Designing a nanobody against a Moraxella SH3 domain protein

A glutamate stands among isoleucines and tyrosines on one face of the target, an SH3 domain-containing protein from Moraxella cuniculi.

Target sequence: MKIIKPLILGSVLTLSSGIASQVNAGTGGWCTVVNARTPLNIRIAPGAENPIIGTLKNGSPVTQDYITYYDSKGRTWKYISQPSSSIEGYVRAKYLKCKD

Starting nanobody: QVQLVESGGGLVQAGGSLRLSCAASGSIFSIRLAGWYRQAPGKQRDFLAVIMSSGRTNYADSVKGRFTISRDNAKNTAYLQMNSLKVEDTAVYYCAATFRGSTSGVYWGQGTQVTVSS

The two are predicted to dock like this:
Amino acid sequence: MKIIKPLILGSVLTLSSGIASQVNAGTGGWCTVVNARTPLNIRIAPGAENPIIGTLKNGSPVTQDYITYYDSKGRTWKYISQPSSSIEGYVRAKYLKCKD
Amino acid sequence: QVQLVESGGGLVQAGGSLRLSCAASGSIFSIRLAGWYRQAPGKQRDFLAVIMSSGRTNYADSVKGRFTISRDNAKNTAYLQMNSLKVEDTAVYYCAATFRGSTSGVYWGQGTQVTVSS
């Protein structure tokens, strides 16, 4: 199994004043939901034919796994998670603006 | 090759319980999302429940409170506990899963028959 885990060893060695270390910058792949005029559907798998298992409001912060998934029509999807709610699933990539 | 194998189906009287299992075999990839579906003759396949890698669950309204999805990550297996079964729960039950690190989309099990008699 290949799991891509960005590792920043500097976070182990930092004694900063309680502010989150730079280990969070660029790791976890933060994105924001954009251009969702209605709540963005989260699906169990890539593809609009797959069941909706949740939704995200426009402007919601989520993390990605840095992998682009393709459905049978060649459209792009991202696997996201929302740490605040523990929601996970696949969304159309066009509705995400990612910092990296 | 990854295979999903359902088990635990059968005949049960109304009001009874069954526990379905969905074991992933033939792969070192862990289950990411797992879900249960059912299909009655002549009907579309209906979503019932999903469990996320975080452990968060979501249920269709028709089974909320009666069915419980769970997972055992060490066994790479998902479960559906079905309580208070009704005749209208009679269907072929399918599991579906996606796997961490796989771009191959959703995998489906073969289906297991559940028959609820009155």
């Amino acid at each position: 199994m290949k799991i891509i885990k960005p590792l920043i060893l500097g976070s182990v060695l930092t004694l900063s004043s309680g502010i989150a270390s730079q280990v969070n910058a660029g790791t976890g792949g933060w994105c924001t939901v954009v251009n969702a005029r209605t709540p963005l559907n989260i699906r169990i798998a890539p593809g609009a034919e797959n069941p909706i298992i949740g939704t995200l409001k426009n402007g919601s912060p989520v993390t990605q796994d840095y992998i682009t998934y393709y459905d049978s029509k060649g459209r792009t999807w991202k696997y996201i998670s929302q740490p605040s709610s523990s929601i996970e699933g696949y969304v159309r990539a066009k509705y995400l603006k990612c910092k990296d | 090759q990854v295979q999903l194998v359902e088990s635990g189906g059968g005949l049960v009287q109304a009001g009874g319980s069954l526990r379905l299992s969905c074991a992933a075999s033939g792969s070192i990839f862990s289950i990411r999302l797992a879900g249960w579906y059912r299909q009655a003759p002549g009907k579309q396949r209906d979503f019932l429940a999903v469990i996320m890698s975080s452990g968060r669950t979501n249920y269709a309204d028709s089974v909320k409170g009666r069915f419980t999805i769970s997972r055992d990550n060490a066994k790479n297996t998902a479960y559906l506990q079905m309580n208070s079964l009704k005749v209208e729960d009679t269907a072929v039950y399918y599991c579906a899963a996606t796997f961490r690190g796989s771009t191959s989309g959703v995998y489906w099990g073969q289906g297991t028959q559940v028959t609820v008699s009155s």

Every structure and outcome here is computed, and none is confirmed by experiment. Numbering runs sequentially along each chain rather than following an antibody scheme.

At the start, the binder's CDR2 lies against target residues 85 to 88, including that glutamate, Glu88. CDR1 reaches target Asp65, Ile44 and nearby tyrosines, while CDR3 meets target Ala45, Tyr69 and Tyr90. Each step makes changes to the template, meaning the best binder design so far.

Problem: Is the Ile28Thr/Phe29Arg variant predicted to be a stronger binder than the template, or a weaker one?

Solution: Neither; it is predicted to bind about equally, and the template stays. Neither CDR1 position holds a steady target contact before or after, which probably explains the tolerance.

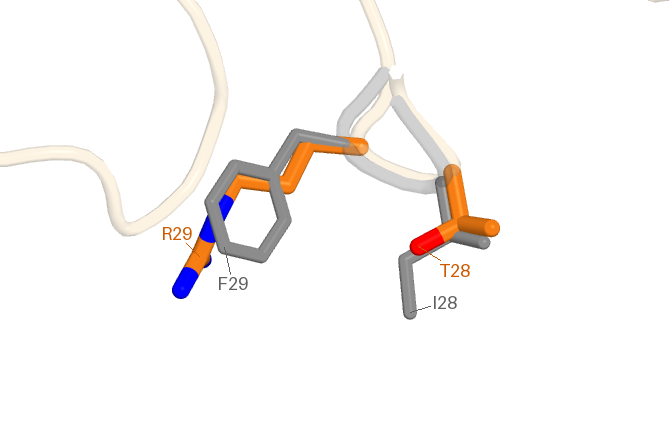
Ile28Thr/Phe29Arg has no target residue near enough to draw; close-ups show old side chains in gray, new ones in orange and target residues in blue. Only one of the repeated predictions is pictured each time, with dashes for its possible hydrogen bonds; the discussion ignores those that don't recur across predictions.

Problem: True or false: Arg32Leu/Arg56Ile weakens predicted binding.

Solution: True, and the pair is dropped. Leu32 still rests on target Tyr79 but loses arginine's salt bridge to target Asp65 and hydrogen bond to target Tyr69. Ile56 gives up a hydrogen bond to the target's Ser85 backbone. Hydrocarbon side chains cannot replace these polar links.

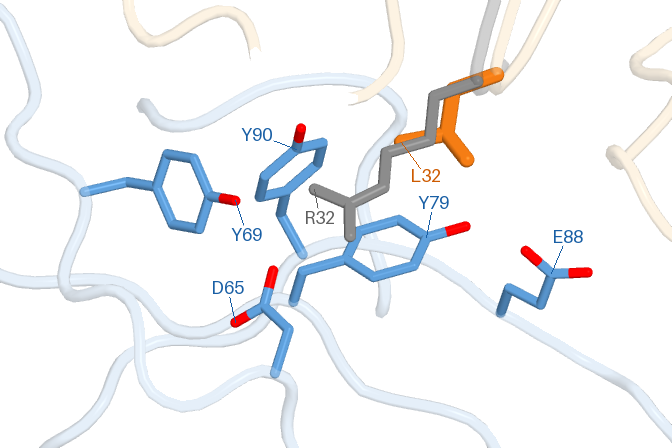
Arg32Leu is shown with target Asp65, Tyr69 and Tyr79.

Problem: Which way does predicted affinity move with Ser53Gly/Thr98Ile?

Solution: Sharply downward, so the template stays. The variant cannot be reliably placed on the target. In the template, the Ser53 and Thr98 hydroxyls bond to target Glu88 and Tyr90 respectively, and losing either could be responsible.

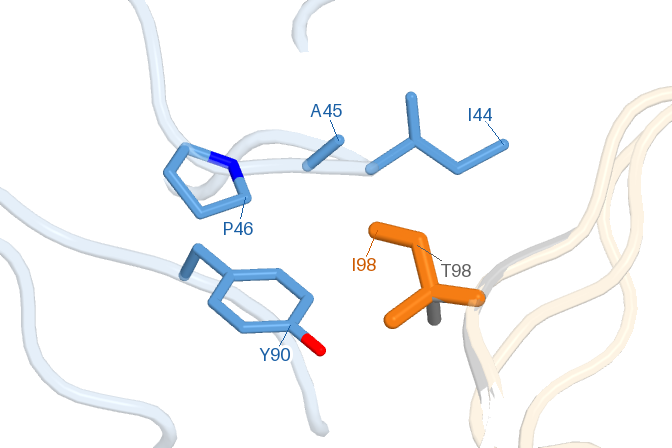
Thr98Ile is overlaid on the earlier pose beside target Ala45 and Tyr90.

Problem: Does Ile28Arg/Asn58Tyr give better predicted affinity than the template has?

Solution: Yes, and this becomes the template. Tyr58 trades a hydrogen bond to the target's Ile53 backbone for packing against that residue, which binder Met52 now also touches. Arg28 has no steady partner, so fuller cover of the isoleucine is the likelier cause.

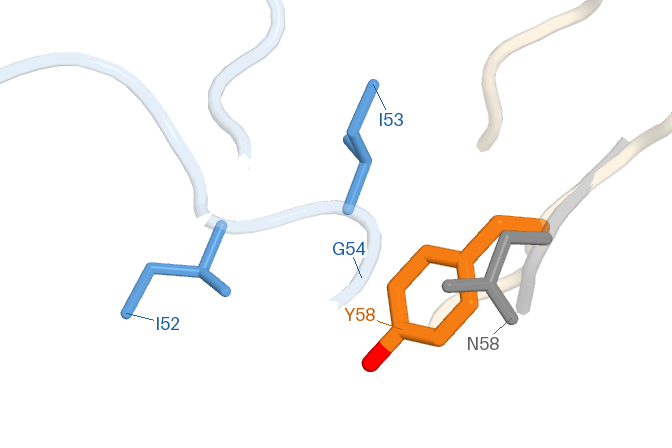
Asn58Tyr is shown with target Ile52, Ile53 and Gly54.

Problem: Which better describes Met52Arg/Tyr58Lys: a stronger predicted binder or a weaker one?

Solution: A far weaker one in the prediction, and it is discarded. No dependable binding arrangement emerges. In the template both positions lie against target Ile53, and Met52 also meets target Ile87 and Glu88. Charges probably suit this largely oily patch poorly.

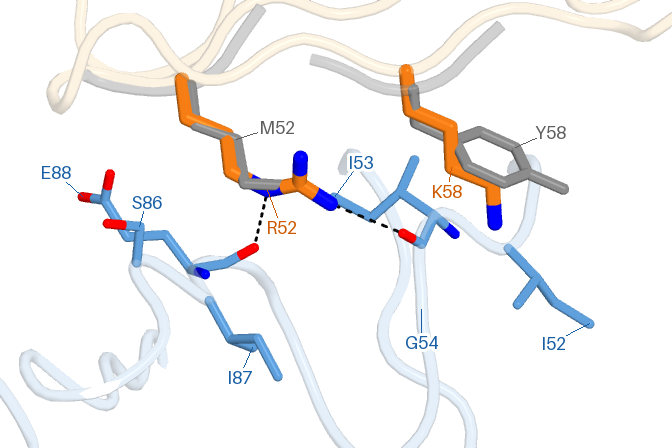
Met52Arg/Tyr58Lys is shown with target Ile53, Ile87 and Glu88.

Problem: True or false: Arg56Gln/Thr98Leu makes a weaker binder in the model.

Solution: True, by a wide margin, so the template stays. The modelled complex is uncertain. Leucine cannot keep threonine's hydrogen bond to target Tyr90, and glutamine may be too short to reach the target's Ser85 backbone.

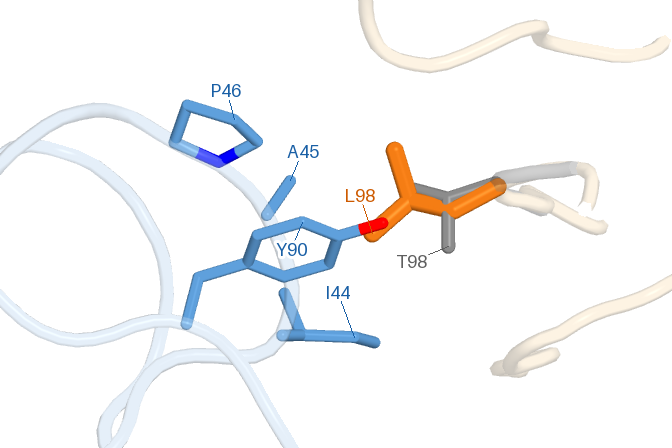
Thr98Leu is overlaid on the earlier pose near target Ala45 and Tyr90.

Problem: Where does Ser53Tyr/Ser54Lys take the computed affinity?

Solution: Far downward, and neither change is kept. The binder finds no convincing position. Both template serines hydrogen-bond to target Glu88, and Ser54 also bonds to the target's Ser86 backbone. Larger side chains probably disrupt this close fit, even when one offers a complementary charge.

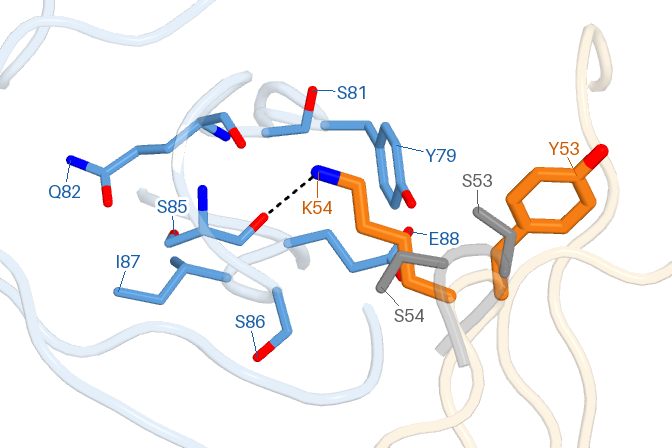
Ser53Tyr/Ser54Lys is shown with target Tyr79, Ser86 and Glu88.

Problem: Does Ser53Asn/Thr103Trp improve on the template's predicted affinity?

Solution: No, it is predicted to be much poorer and is dropped. The binder shifts, and Asn53 bonds to target Glu88 through its backbone instead of its side chain. Trp103 only grazes target Tyr69, so its large ring seems to offer little in return.

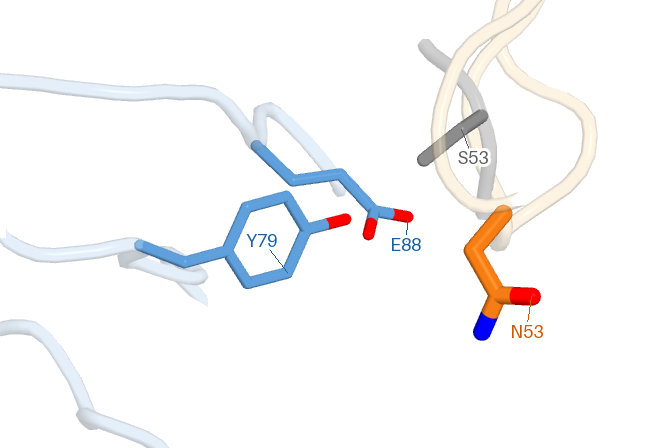
Ser53Asn is shown with target Tyr79 and Glu88.

Problem: Is Met52Leu/Thr98Ile expected to bind more strongly than the template, or more weakly?

Solution: Far more weakly, by prediction, so the template stays. Leu52 loses methionine's contact with target Ile87, while Ile98 touches target Ala45 and Tyr90 without threonine's hydrogen bond. The binder moves and loses its bonds to the target's Ser85 and Ser86 backbone. Hydrophobic character alone appears insufficient here.

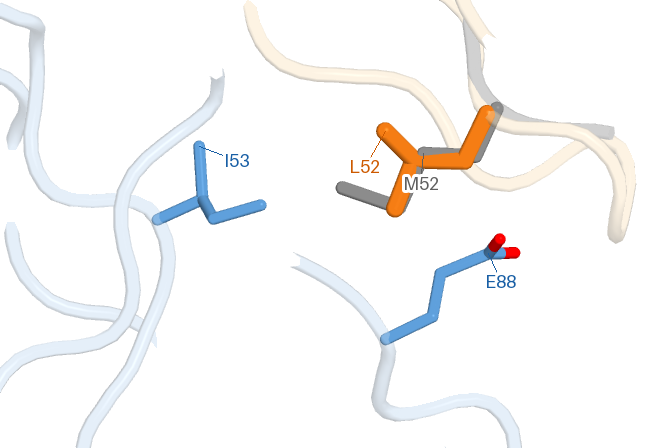
Met52Leu is shown with target Ile53 and Glu88.

Problem: True or false: Arg28Lys/Ser54Tyr weakens modelled binding.

Solution: True, and the pair is set aside. Position 28 still lacks a steady contact. Tyr54 lies against target Pro83, Ser86 and Glu88 and keeps its backbone bond to the glutamate, but serine's side-chain bonds vanish. The binder shifts, with Met52 and Arg56 leaving target Ile87.

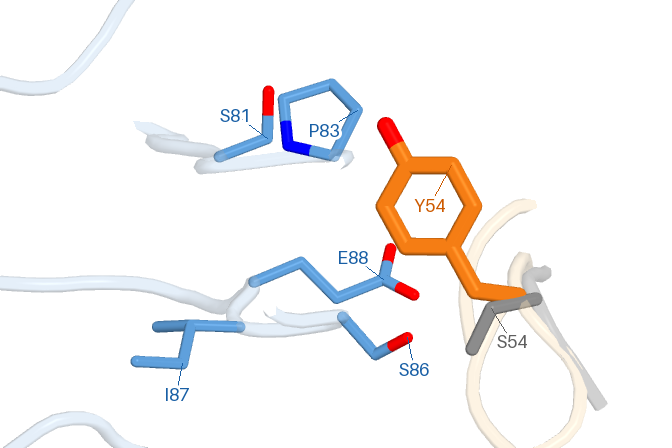
Ser54Tyr is shown with target Pro83, Ser86 and Glu88.

Problem: In which direction does Leu33His/Thr103Asp move predicted affinity?

Solution: Steeply downward, leaving the template unchanged. No trustworthy complex is modelled. Binder Leu33 normally nestles against target Ile44 and Tyr90, where polar histidine may fit badly. Asp103 also puts a charge where threonine skims target Ile67 and Tyr69.

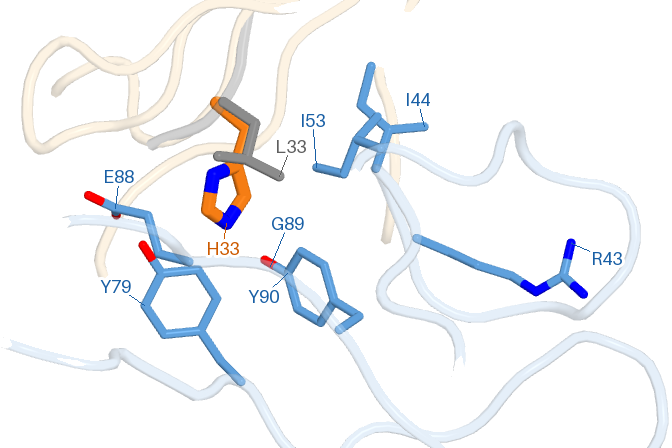
Leu33His is overlaid on the earlier pose among target Ile44, Tyr79 and Tyr90.

Problem: Does Ser54His/Val106Ser give better computed affinity?

Solution: No, far poorer, and it is dropped. His54 merely brushes target Ser86 and Glu88, without serine's hydrogen bonds, and the binder shifts. Position 106 touches target Ala45 only lightly either way, making position 54 the likelier cause.

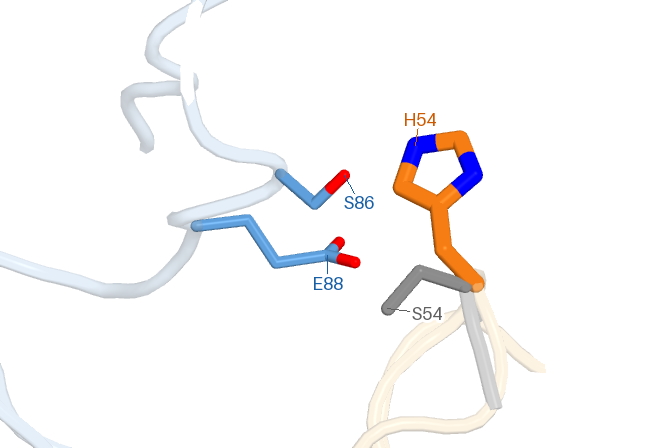
Ser54His is shown with target Ser86 and Glu88.

Problem: Which describes Arg28Gly/Val50Thr: stronger predicted binding or weaker?

Solution: Much weaker, so the template stays. The variant's placement is unresolved. Threonine resembles valine in shape but would bring a hydroxyl against target Ile44 and Ile53, where it may go unpaired. Gly28 removes no steady contact, though it could loosen CDR1.

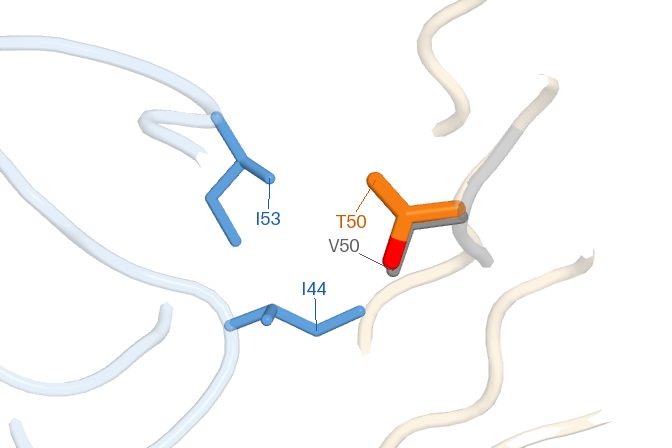
Val50Thr is overlaid on the earlier pose beside target Ile44 and Ile53.

Problem: True or false: Gly35Ala/Arg56Ser lowers predicted affinity.

Solution: True, and neither change is kept. Position 35 only skims target Ile44 in both designs. Ser56 grazes target Ser86 but seems too short to replace arginine's bond to the target's Ser85 backbone or its packing against target Ile87.

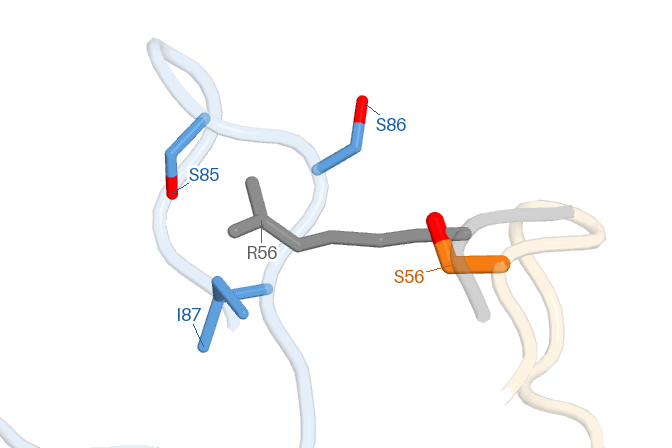
Arg56Ser is shown with target Ser85, Ser86 and Ile87.

Problem: Which way does modelled affinity go with Gly101Ser/Ser104Arg?

Solution: Upward, and both changes enter the template. Position 101 loses a faint contact with target Ile67, and Arg104 just reaches target Tyr70. The benefit may be indirect: binder Arg100 now rests against target Ile67, and binder Thr103 pairs backbone to backbone with target Tyr70.

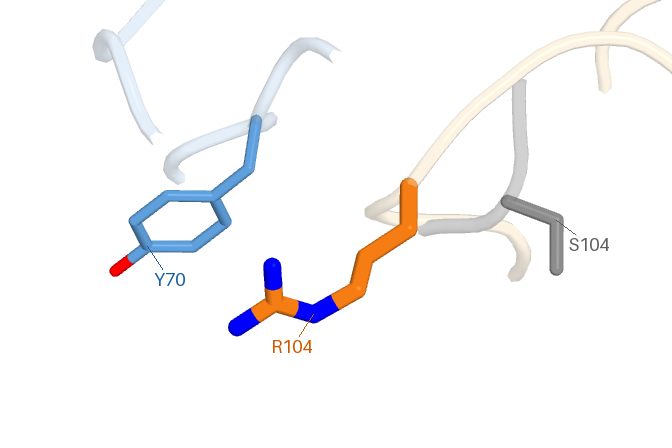
Ser104Arg is shown with target Tyr70.

Problem: Does Arg100Asn/Arg104Tyr raise predicted affinity above the template's?

Solution: No, it falls far below, and the template stays. Neither new residue holds a steady contact. Arg100's packing against target Ile67 and backbone bond to target Tyr69 disappear, as does binder Thr103's bond to target Tyr70, suggesting that these CDR3 contacts depend on one another.

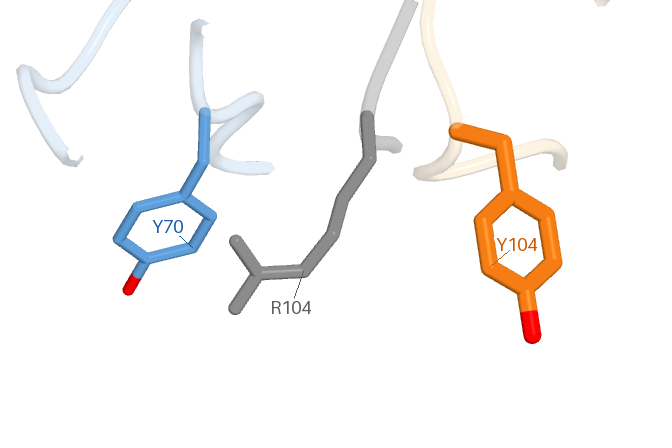
Arg104Tyr is shown with target Tyr70.

Problem: Is Tyr58Phe/Val106Ala predicted to be a stronger binder than the template, or a weaker one?

Solution: A stronger predicted binder, and it becomes the template. Phe58 still lies against target Ile53, so tyrosine's hydroxyl seems dispensable. Ala106 touches target Ala45 more lightly than valine does. These contacts do not explain the gain.

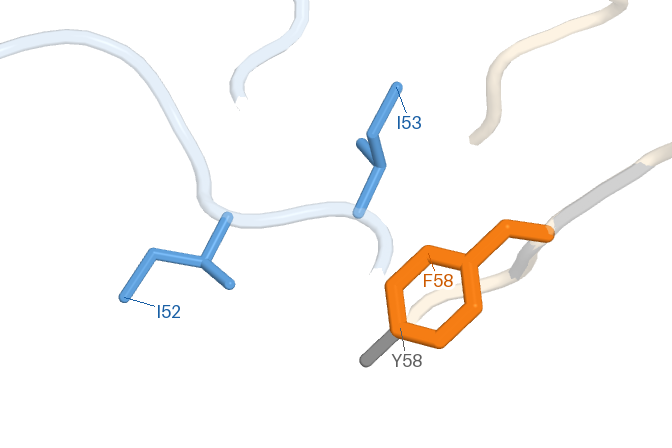
Tyr58Phe is shown with target Ile52 and Ile53.

This last template is the best design overall, carrying Ile28Arg/Asn58Phe/Gly101Ser/Ser104Arg/Val106Ala. It is predicted to bind far better than the start, with a confidently modelled interface.

Final sequence: QVQLVESGGGLVQAGGSLRLSCAASGSRFSIRLAGWYRQAPGKQRDFLAVIMSSGRTFYADSVKGRFTISRDNAKNTAYLQMNSLKVEDTAVYYCAATFRSSTRGAYWGQGTQVTVSS

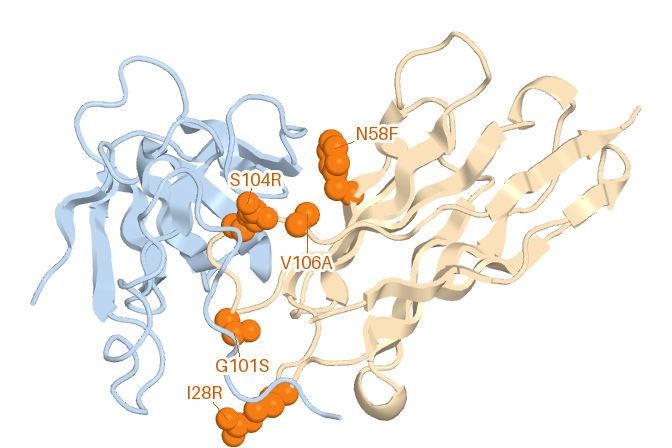
The final complex shows the target in pale blue and the binder in pale orange, with changed side chains as orange spheres.

Because changes come in pairs, each residue's role is an inference. The predictions favor small hydroxyl side chains at binder positions 53 and 54 for target Glu88, and threonine at 98 for target Tyr90. They favor nonpolar cover over target Ile44, Ile53 and Ile87, supplied by binder Leu33, Val50, Met52 and an aromatic ring at 58. Around this core they favor arginines: binder Arg32 for target Asp65, Arg56 for the target's Ser85 backbone, and Arg100 for target Ile67, with the CDR3 backbone bonded to target Tyr69 and Tyr70.

The predictions argue against bulk at the two serines, purely hydrocarbon side chains at 98, shorter replacements for those arginines, and polar or charged groups facing the target's isoleucines.